The target is the ribonuclease VapC.

Target sequence: MTRPIIDASVALNWFLSSEHTPASLALLETEHIRAPDILTAEVRGVLRSLASTGDISTVVLSAMERRLGLLAIETLPSDPHLKEAYRLAQILSEPIYSCIYLALAMATDAPLVTSDRRFYSAVRRVGATGGQVRFVGEEV

Starting antibody Fv, numbered sequentially along each chain: VH: EVQLVESGGGLVQPGGSLRLSCAASGYTLRYYWVHWVRQAPGKGLEWIGGIYPGMGLEIFSPKFKGRFTISADTSKNTAYLQMNSLRAEDTAVYYCARLNPSFVYDYWGQGTLVTVSS VL: DIQMTQSPSSLSASVGDRVTITCRASSSVPAIKVHWYQQKPGKAPKLLIYSYSNLYSGVPSRFSGSRSGTDFTLTISSLQPEDFATYYCQQSYEPVTFGQGTKVEIK

Co-folded model of the target and the binder:
């Protein structure tokens, strides 16, 4: 059991149909996944933004948020990893919030699973971090 | 090719119950919303509700609250509409339709007729 | 609830005519959430236009959609015999409602 760390891109695929939805749902159903405690806020923020632009209805948003609140995902504190996330953000030229997920994965010696191809590629290019990230549905 | 096939329609007495099936083929039901829409004879289209089996999400028109429920069996690639306490005004052709990722009904079944009459 | 009101309720036209059907939303709806369907007698509806102006795959280019404020328009530039059908607009924003339909009959 690797107990992978997932990011918001994977969690959003649970709710918003994409080519990565099958693999993302399989992770939720078959793995003991973990996330930093900021995950739910990030997911809700994206879903609410989609509702405000009309991409999803308010009824659908309510159903998604209710289901998200019922998920039993193991969360870990983000605060201990903020300093390392700032360092990683500088090295990778990536947003600090994305690097919190990576910092947690490194600290727990677990893979970070993402469906963000741009972030995945950025992390893969750096020798110190490249072994830490997997793309959802791709084998290690 | 994507196909949806409704079944289970028929004649039922007022106050009765009926379960409709929506068998999907050519795609995996679990990953898409499926909605139920009905059409009374000579009338327009009326939305009933929908299910997204992947996360177990359900939404309903308030009009059908308490009488109708929607479910899915992903192992059979089939969605269901359970209708209880049926009334004459529930007489209609019942369609299931798939939503694509843009939330538009891109595939419809051929419909199944439900007639509520003594 | 957002009501979608179509006009006219029915029309008769000749092959080759330009046909215009209007759908008015009772309150503001994002244009990307308004869609058009065609239904022939005894058949299920078929998607024609999504997000008010995009032709669905396989739909002839004589069909087009446009928007002005809360008014949405379906146009058939040159009516063909196979276009005899009922047309519905639909909003998918709050939560789902259809227009009452417009029946197009060939003279």
């Amino acid at each position: 059991m690797t107990r992978p760390i997932i990011d918001a891109s994977v969690a959003l695929n649970w709710f918003l149909s994409s080519e990565h939805t099958p693999a993302s749902l399989a992770l939720l159903e078959t793995e003991h996944i973990r996330a930093p405690d900021i995950l739910t806020a990030e997911v809700r923020g994206v879903l609410r933004s989609l509702a405000s632009t009309g991409d999803i209805s308010t009824v659908v948003l309510s159903a998604m948020e209710r289901r998200l609140g019922l998920l039993a995902i193991e969360t870990l504190p983000s605060d201990p990893h903020l300093k390392e996330a700032y360092r990683l953000a500088q090295i990778l030229s990536e947003p600090i919030y994305s690097c919190i997920y990576l910092a947690l994965a490194m600290a727990t010696d677990a893979p970070l699973v993402t469906s963000d191809r741009r972030f995945y590629s950025a992390v893969r290019r750096v020798g110190a971090t490249g072994g830490q990230v997997r793309f959802v549905g791709e084998e290690v | 090719e994507v196909q949806l096939v409704e079944s289970g329609g028929g004649l039922v007495q007022p106050g009765g119950s009926l379960r409709l099936s929506c068998a999907a083929s050519g795609y995996t039901l679990r990953y898409y919303w499926v909605h139920w829409v009905r059409q009374a004879p000579g009338k327009g289209l009326e939305w009933i509700g929908g299910i997204y089996p992947g996360m177990g999400l359900e939404i309903f028109s308030p009009k059908f609250k308490g009488r109708f429920t929607i479910s899915a069996d992903t192992s059979k690639n089939t969605a269901y509409l359970q209708m209880n306490s049926l009334r004459a005004e529930d007489t209609a052709v019942y369609y299931c339709a798939r939503l694509n990722p843009s939330f538009v009904y891109d595939y419809w079944g051929q419909g199944t007729l439900v007639t509520v009459s003594s | 609830d957002i009501q979608m009101t179509q006009s006219p309720s029915s029309l008769s036209a000749s092959v080759g005519d330009r046909v215009t059907i209007t759908c008015r939303a009772s309150s503001s709806v994002p244009a990307i959430k308004v869609h058009w369907y065609q239904q022939k007698p005894g058949k299920a509806p078929k998607l024609l236009i999504y997000s008010y102006s995009n032709l669905y795959s396989g739909v002839p280019s004589r069909f087009s959609g446009s928007r002005s404020g809360t008014d949405f328009t379906l146009t058939i530039s040159s009516l063909q015999p196979e276009d005899f059908a009922t047309y519905y607009c639909q909003q998918s924003y709050e939560p789902v409602t259809f227009g009452q339909g417009t029946k197009v009959e060939i003279k």

All structures and binding effects described here come from computer modelling, not from measurement.

## Asparagine in CDR-H1

What does VH Y31N do? Predicted affinity decreases sharply. VH Tyr31 rests against the target's Pro22 and Leu25, and its backbone hydrogen-bonds to Ser17. Asparagine keeps that bond but loses the packing, probably because it is too short and polar to cover this nonpolar patch.

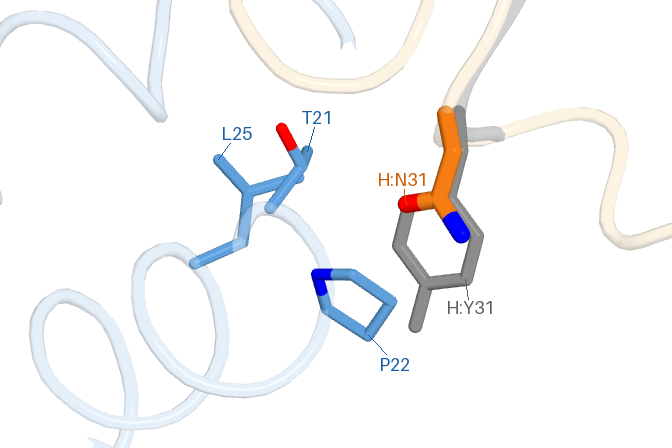
VH Y31N near Thr21, Pro22 and Leu25, with the old side chain in gray, the new one in orange and target residues in blue. The close-ups each come from a single predicted structure, whose polar contacts are dashed; the description keeps to bonds found in a majority of the models.

## Threonine and arginine

How does VH I59T/VL K33R fare? It is predicted to weaken binding greatly. In the parent sequence, VH Ile59 in CDR-H2 touches the target's Val59, while VL Lys33 in CDR-L1 hydrogen-bonds to the backbone of Gly54 and Asp55. The candidate cannot be placed reliably on the target, so its contacts are unknown and either change could be responsible.

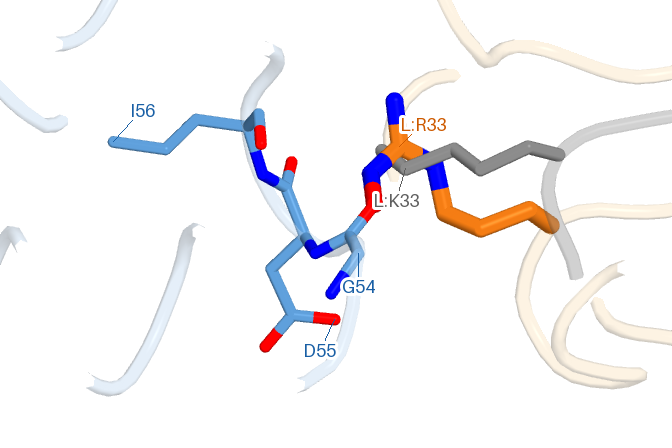
VL K33R beside the target's Gly54, Asp55 and Ile56.

## Arginines in CDR-L1

What happens with VL P30R/K33R? Predicted binding is reduced. VL Pro30 only grazes the target's Thr53 and Gly54, whereas the new arginines both form salt bridges with Asp55. However, VL position 33 loses its bond to Gly54, and VH Tyr31, Trp33 and Met55 lose contact with the target's Ser17, Val60 and Leu28, respectively. The charge pairing may come at the cost of fit elsewhere.

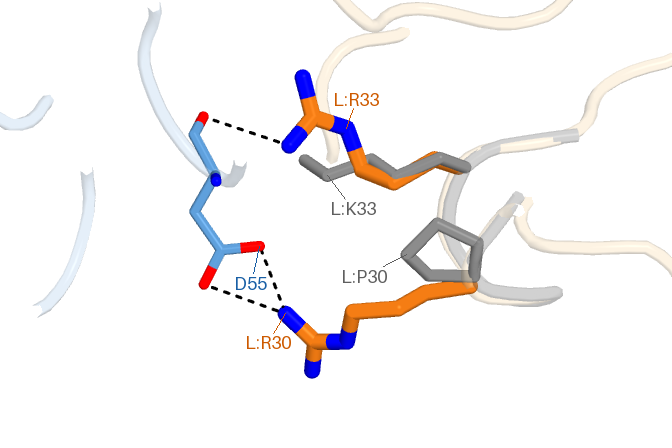
VL P30R/K33R near the target's Asp55, with the old binder laid onto the new pose.

## Leucine and phenylalanine

What about VH Y31L/L57F? Predicted affinity decreases steeply, and no dependable bound structure emerges. The changes remove the tyrosine covering the target's Pro22 and Leu25, and enlarge a CDR-H2 leucine lying against its Ala63, Met64 and Arg67. Both replacements are hydrophobic, so shape may be the problem, at either site or both.

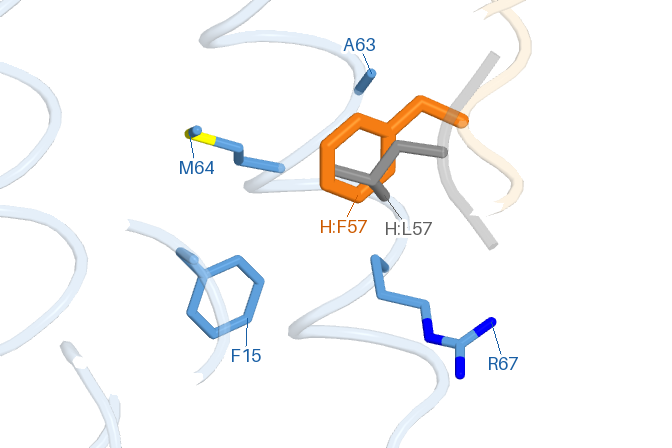
VH L57F among the target's Phe15, Ala63, Met64 and Arg67.

## Glutamine and isoleucine

How does the interface respond to VH M55Q/VL P95I? Predicted binding is much reduced. VH Met55 in CDR-H2 fills a largely hydrophobic pocket formed by the target's Trp14, Phe15, Leu25, Leu28, Arg67 and Leu71. Glutamine adds a hydrogen bond to Arg67 but loses the leucines. In CDR-L3, isoleucine also meets the target's Val59 more loosely than proline does. A polar amide in that pocket is a plausible cost, though the changes are not tested separately.

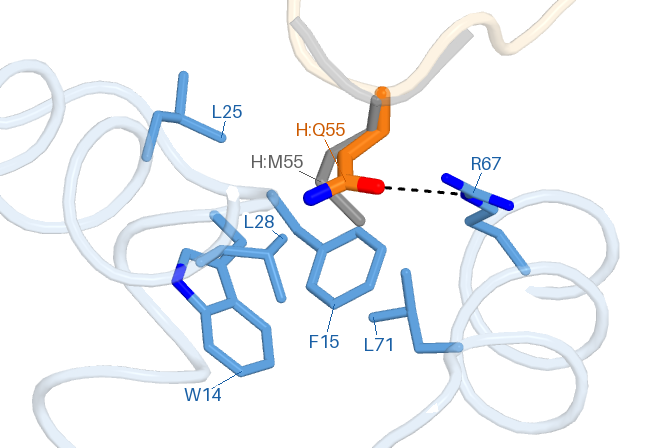
VH M55Q with the target's Trp14, Phe15, Leu25, Leu28, Arg67 and Leu71.

## Glycine at VL 94

What is the effect of VL E94G? Predicted binding is essentially unchanged, and the parent sequence stays. Glycine gives up the glutamate's hydrogen bond and packing with the target's Thr58. Neighboring VL Tyr93 moves in against Thr58 and forms a backbone-to-backbone hydrogen bond, which may make up the difference.

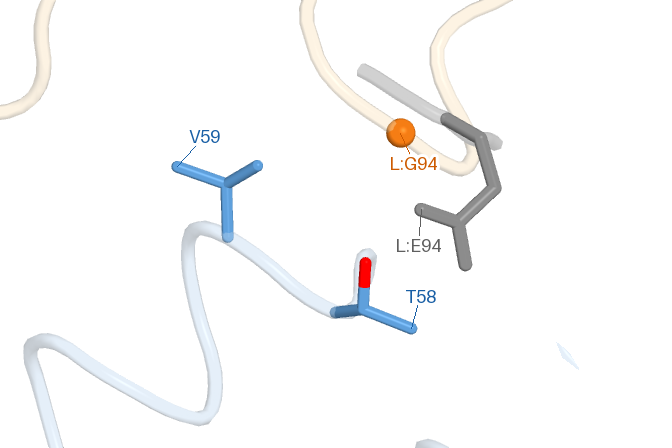
VL E94G next to the target's Thr58 and Val59.

## Proline and arginine

Where does VH I59P/VL K33R lead? Predicted affinity decreases markedly, and the binding mode becomes uncertain. Again, the isoleucine against the target's Val59 and the lysine at its Gly54 and Asp55 are replaced together. VL Arg33 allows a defined complex in the P30R/K33R candidate, which casts suspicion on losing VH Ile59 without proving the case.

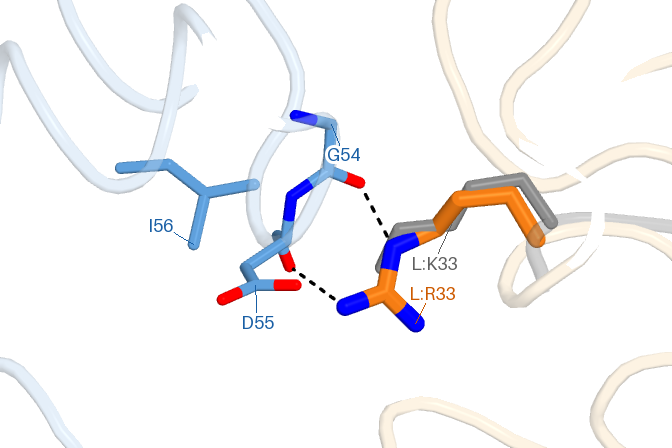
VL K33R with the target's Gly54, Asp55 and Ile56.

## Glutamate and phenylalanine

What comes of VH Y31E/VL V96F? Predicted affinity increases, and this candidate becomes the parent sequence. VL Val96 in CDR-L3 has no lasting target contact, but the larger phenylalanine reaches Ser57, Val59 and Val60. VH Glu31 loses the target's Leu25 while keeping the Ser17 bond and, unlike asparagine, lying against Thr21 and Pro22. VL Tyr93 also gains a backbone bond with Thr58. The new aromatic packing is an appealing explanation, but neither change can be credited alone.

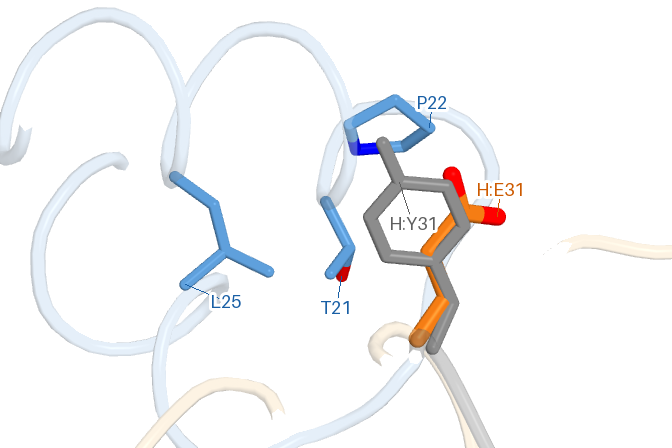
VH Y31E by the target's Thr21, Pro22 and Leu25.

## Glycine at VL 95

How does VL P95G perform? It is predicted to strengthen binding and is carried forward. Proline sits against the target's Val59, which glycine hardly brushes. Around it, the backbone of VL Tyr93 gains a hydrogen bond to Ser57, VL Lys33 gains one to the backbone of Ala51 while losing its packing with Gly54, and VH Phe103 reaches Asp55. Removing proline's rigid ring may let CDR-L3 settle more comfortably.

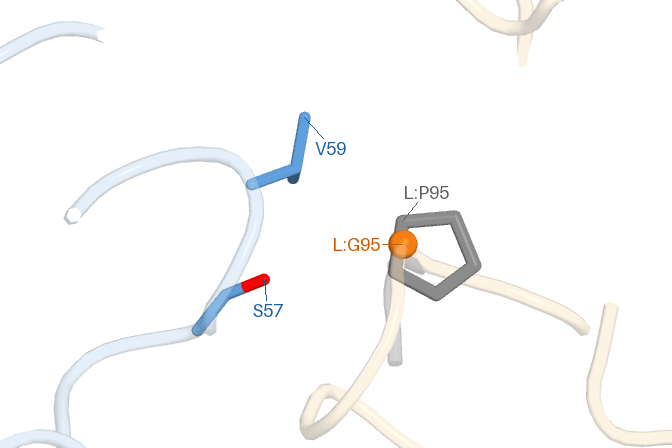
VL P95G near the target's Ser57 and Val59.

## Glutamine and leucine

What follows from VH R30Q/VL Y93L? Predicted binding is strongly reduced. VH Arg30 in CDR-H1 forms a salt bridge with the target's Glu29 and leans on Leu25. Neutral glutamine loses the bridge and most of that contact. VL Leu93 preserves the backbone bonds to Ser57 and Thr58, but not tyrosine's packing against Thr58. Either loss could matter.

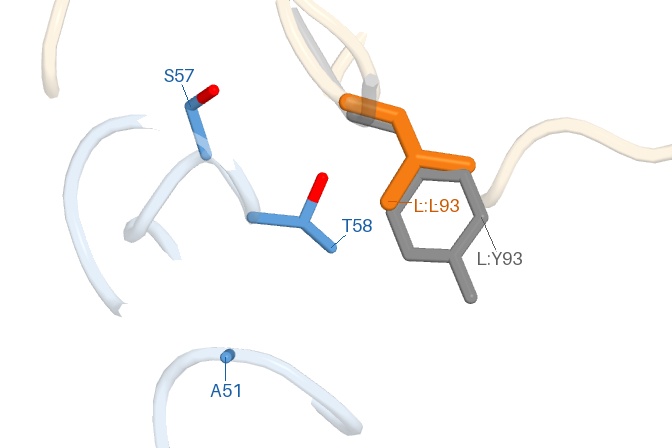
VL Y93L with the target's Ala51, Ser57 and Thr58.

## Valine and isoleucine

And VH W33V/P101I? The pair is predicted to weaken binding substantially, leaving no trustworthy placement on the target. In the parent sequence, VH Trp33 meets the target's Val60, while Pro101 in CDR-H3 only skims Ser17 and Asp55. Shrinking the tryptophan could leave a gap, and replacing the proline could reshape the loop.

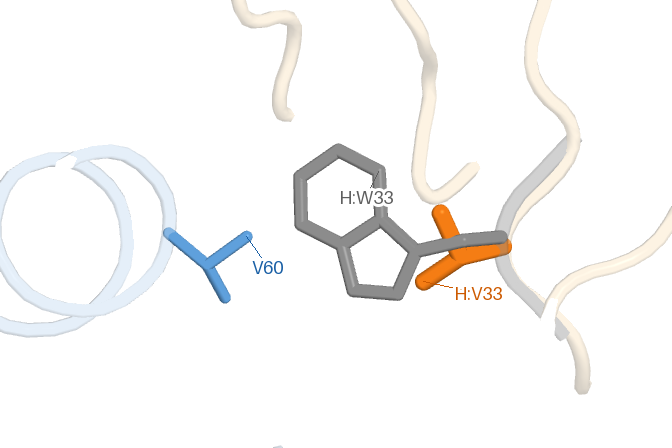
VH W33V near the target's Val60, with the variant laid onto the earlier design's pose.

## Tyrosine in CDR-H2

What does VH M55Y bring? Predicted affinity decreases sharply, and the model finds no convincing complex. Methionine's slender, flexible chain threads between the target's Trp14, Phe15 and the pocket's leucines. Tyrosine is probably too broad and rigid for that space. Together with the glutamine candidate, this suggests a pocket selective for both shape and hydrophobicity.

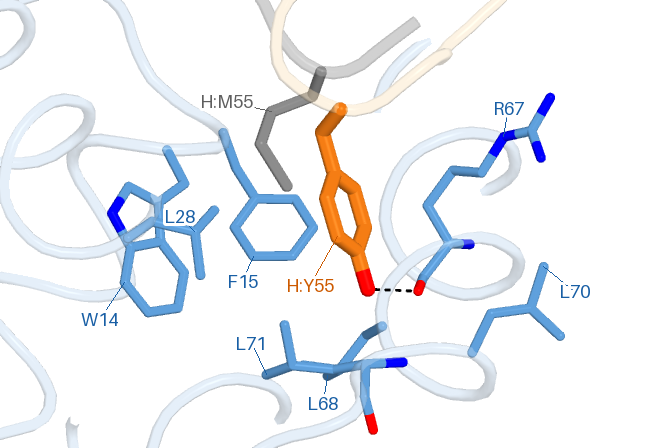
VH M55Y among the target's Trp14, Phe15, Leu28, Arg67, Leu68, Leu70 and Leu71.

## Glutamate at VH 32

How does VH Y32E compare with the parent sequence? Predicted binding is about the same, so the change is not kept. Tyrosine rests against the target's Ser17, and glutamate hydrogen-bonds to it instead. Contacts of VH Phe103 and VL Lys33 shift too, with no evident net benefit. The small, polar serine seems to accept either partner.

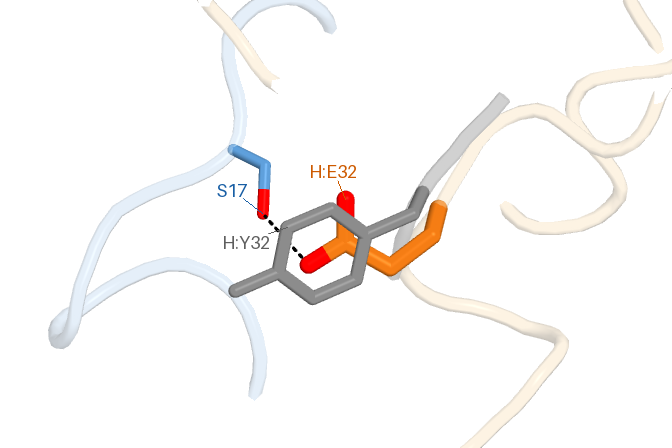
VH Y32E beside the target's Ser17.

## Tryptophan and tyrosine

What is the result of VH Y52W/F103Y? Predicted binding is greatly reduced. VH Tyr52 in CDR-H2 hydrogen-bonds to the backbone of the target's Trp14. Tryptophan spreads onto Phe15 and Leu16 but loses that bond. In CDR-H3, Tyr103 keeps phenylalanine's contacts with the target's Ile56 and Val60, but not Asp55. Broader packing may be a poor trade for a well-placed hydrogen bond, although the added hydroxyl at VH 103 could also be costly.

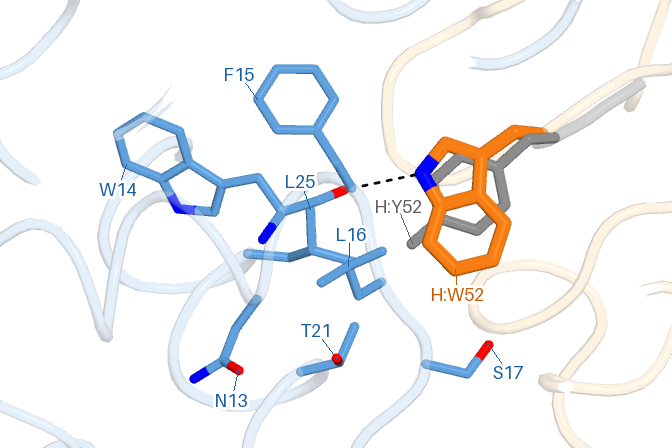
VH Y52W with the target's Asn13, Trp14, Phe15, Leu16, Ser17, Thr21 and Leu25.

## Tyrosines in both chains

How does VH E31Y/VL G95Y turn out? Predicted binding is improved, and both changes are kept. Glutamate in the parent sequence rests only against the target's Pro22, whereas the restored VH Tyr31 covers Thr21, Pro22 and Leu25, keeping the backbone bond to Ser17. VL Tyr95 regains the packing against Val59 that glycine lacks, without proline's backbone restriction. VL Glu94 gains a backbone bond with Val59, while VL Tyr93 loses its bond to Ser57. Either ring, or both, may account for the gain.

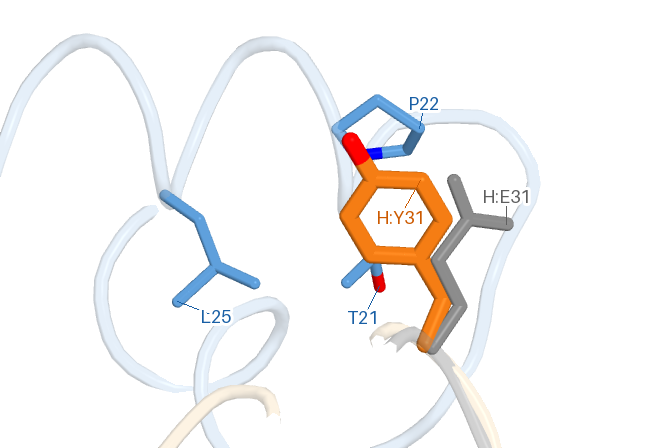
VH E31Y over the target's Thr21, Pro22 and Leu25.

## What VapC wants from a binder

The best design overall is this last candidate: VH: EVQLVESGGGLVQPGGSLRLSCAASGYTLRYYWVHWVRQAPGKGLEWIGGIYPGMGLEIFSPKFKGRFTISADTSKNTAYLQMNSLRAEDTAVYYCARLNPSFVYDYWGQGTLVTVSS VL: DIQMTQSPSSLSASVGDRVTITCRASSSVPAIKVHWYQQKPGKAPKLLIYSYSNLYSGVPSRFSGSRSGTDFTLTISSLQPEDFATYYCQQSYEYFTFGQGTKVEIK

It differs from the start only by VL P95Y/V96F, yet its predicted affinity is much higher and its interface is modelled with confidence.

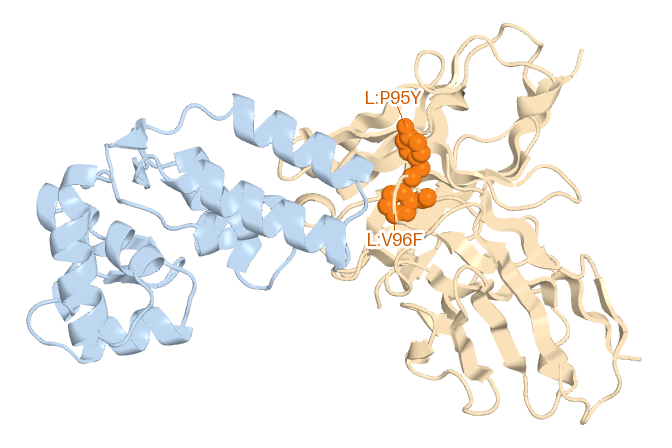
The whole final complex, with the target in pale blue, the binder in pale orange and side chains that differ from the start as orange spheres.

The predictions favor aromatic side chains at VL 95 and 96, against the target's Ser57, Val59 and Val60, with the CDR-L3 backbone bonding to Thr58 and Val59. They also favor a flexible, hydrophobic methionine at VH 55 for the Trp14 and Phe15 pocket, and a tyrosine at VH 31 to cover Pro22 and Leu25.

Evidence from paired changes, which is less direct, supports keeping VH Arg30 for its salt bridge with Glu29, and VH Tyr52 and VL Lys33 for their bonds to the target's backbone. The same goes for the packing supplied by VH Trp33, Leu57, Ile59 and Phe103 and by VL Tyr93. VH 32 and VL 94 appear more tolerant.

The predictions argue against a short polar residue at VH 31, a bulky ring at VH 55, and adding arginines around the target's Asp55 at the expense of the surrounding fit.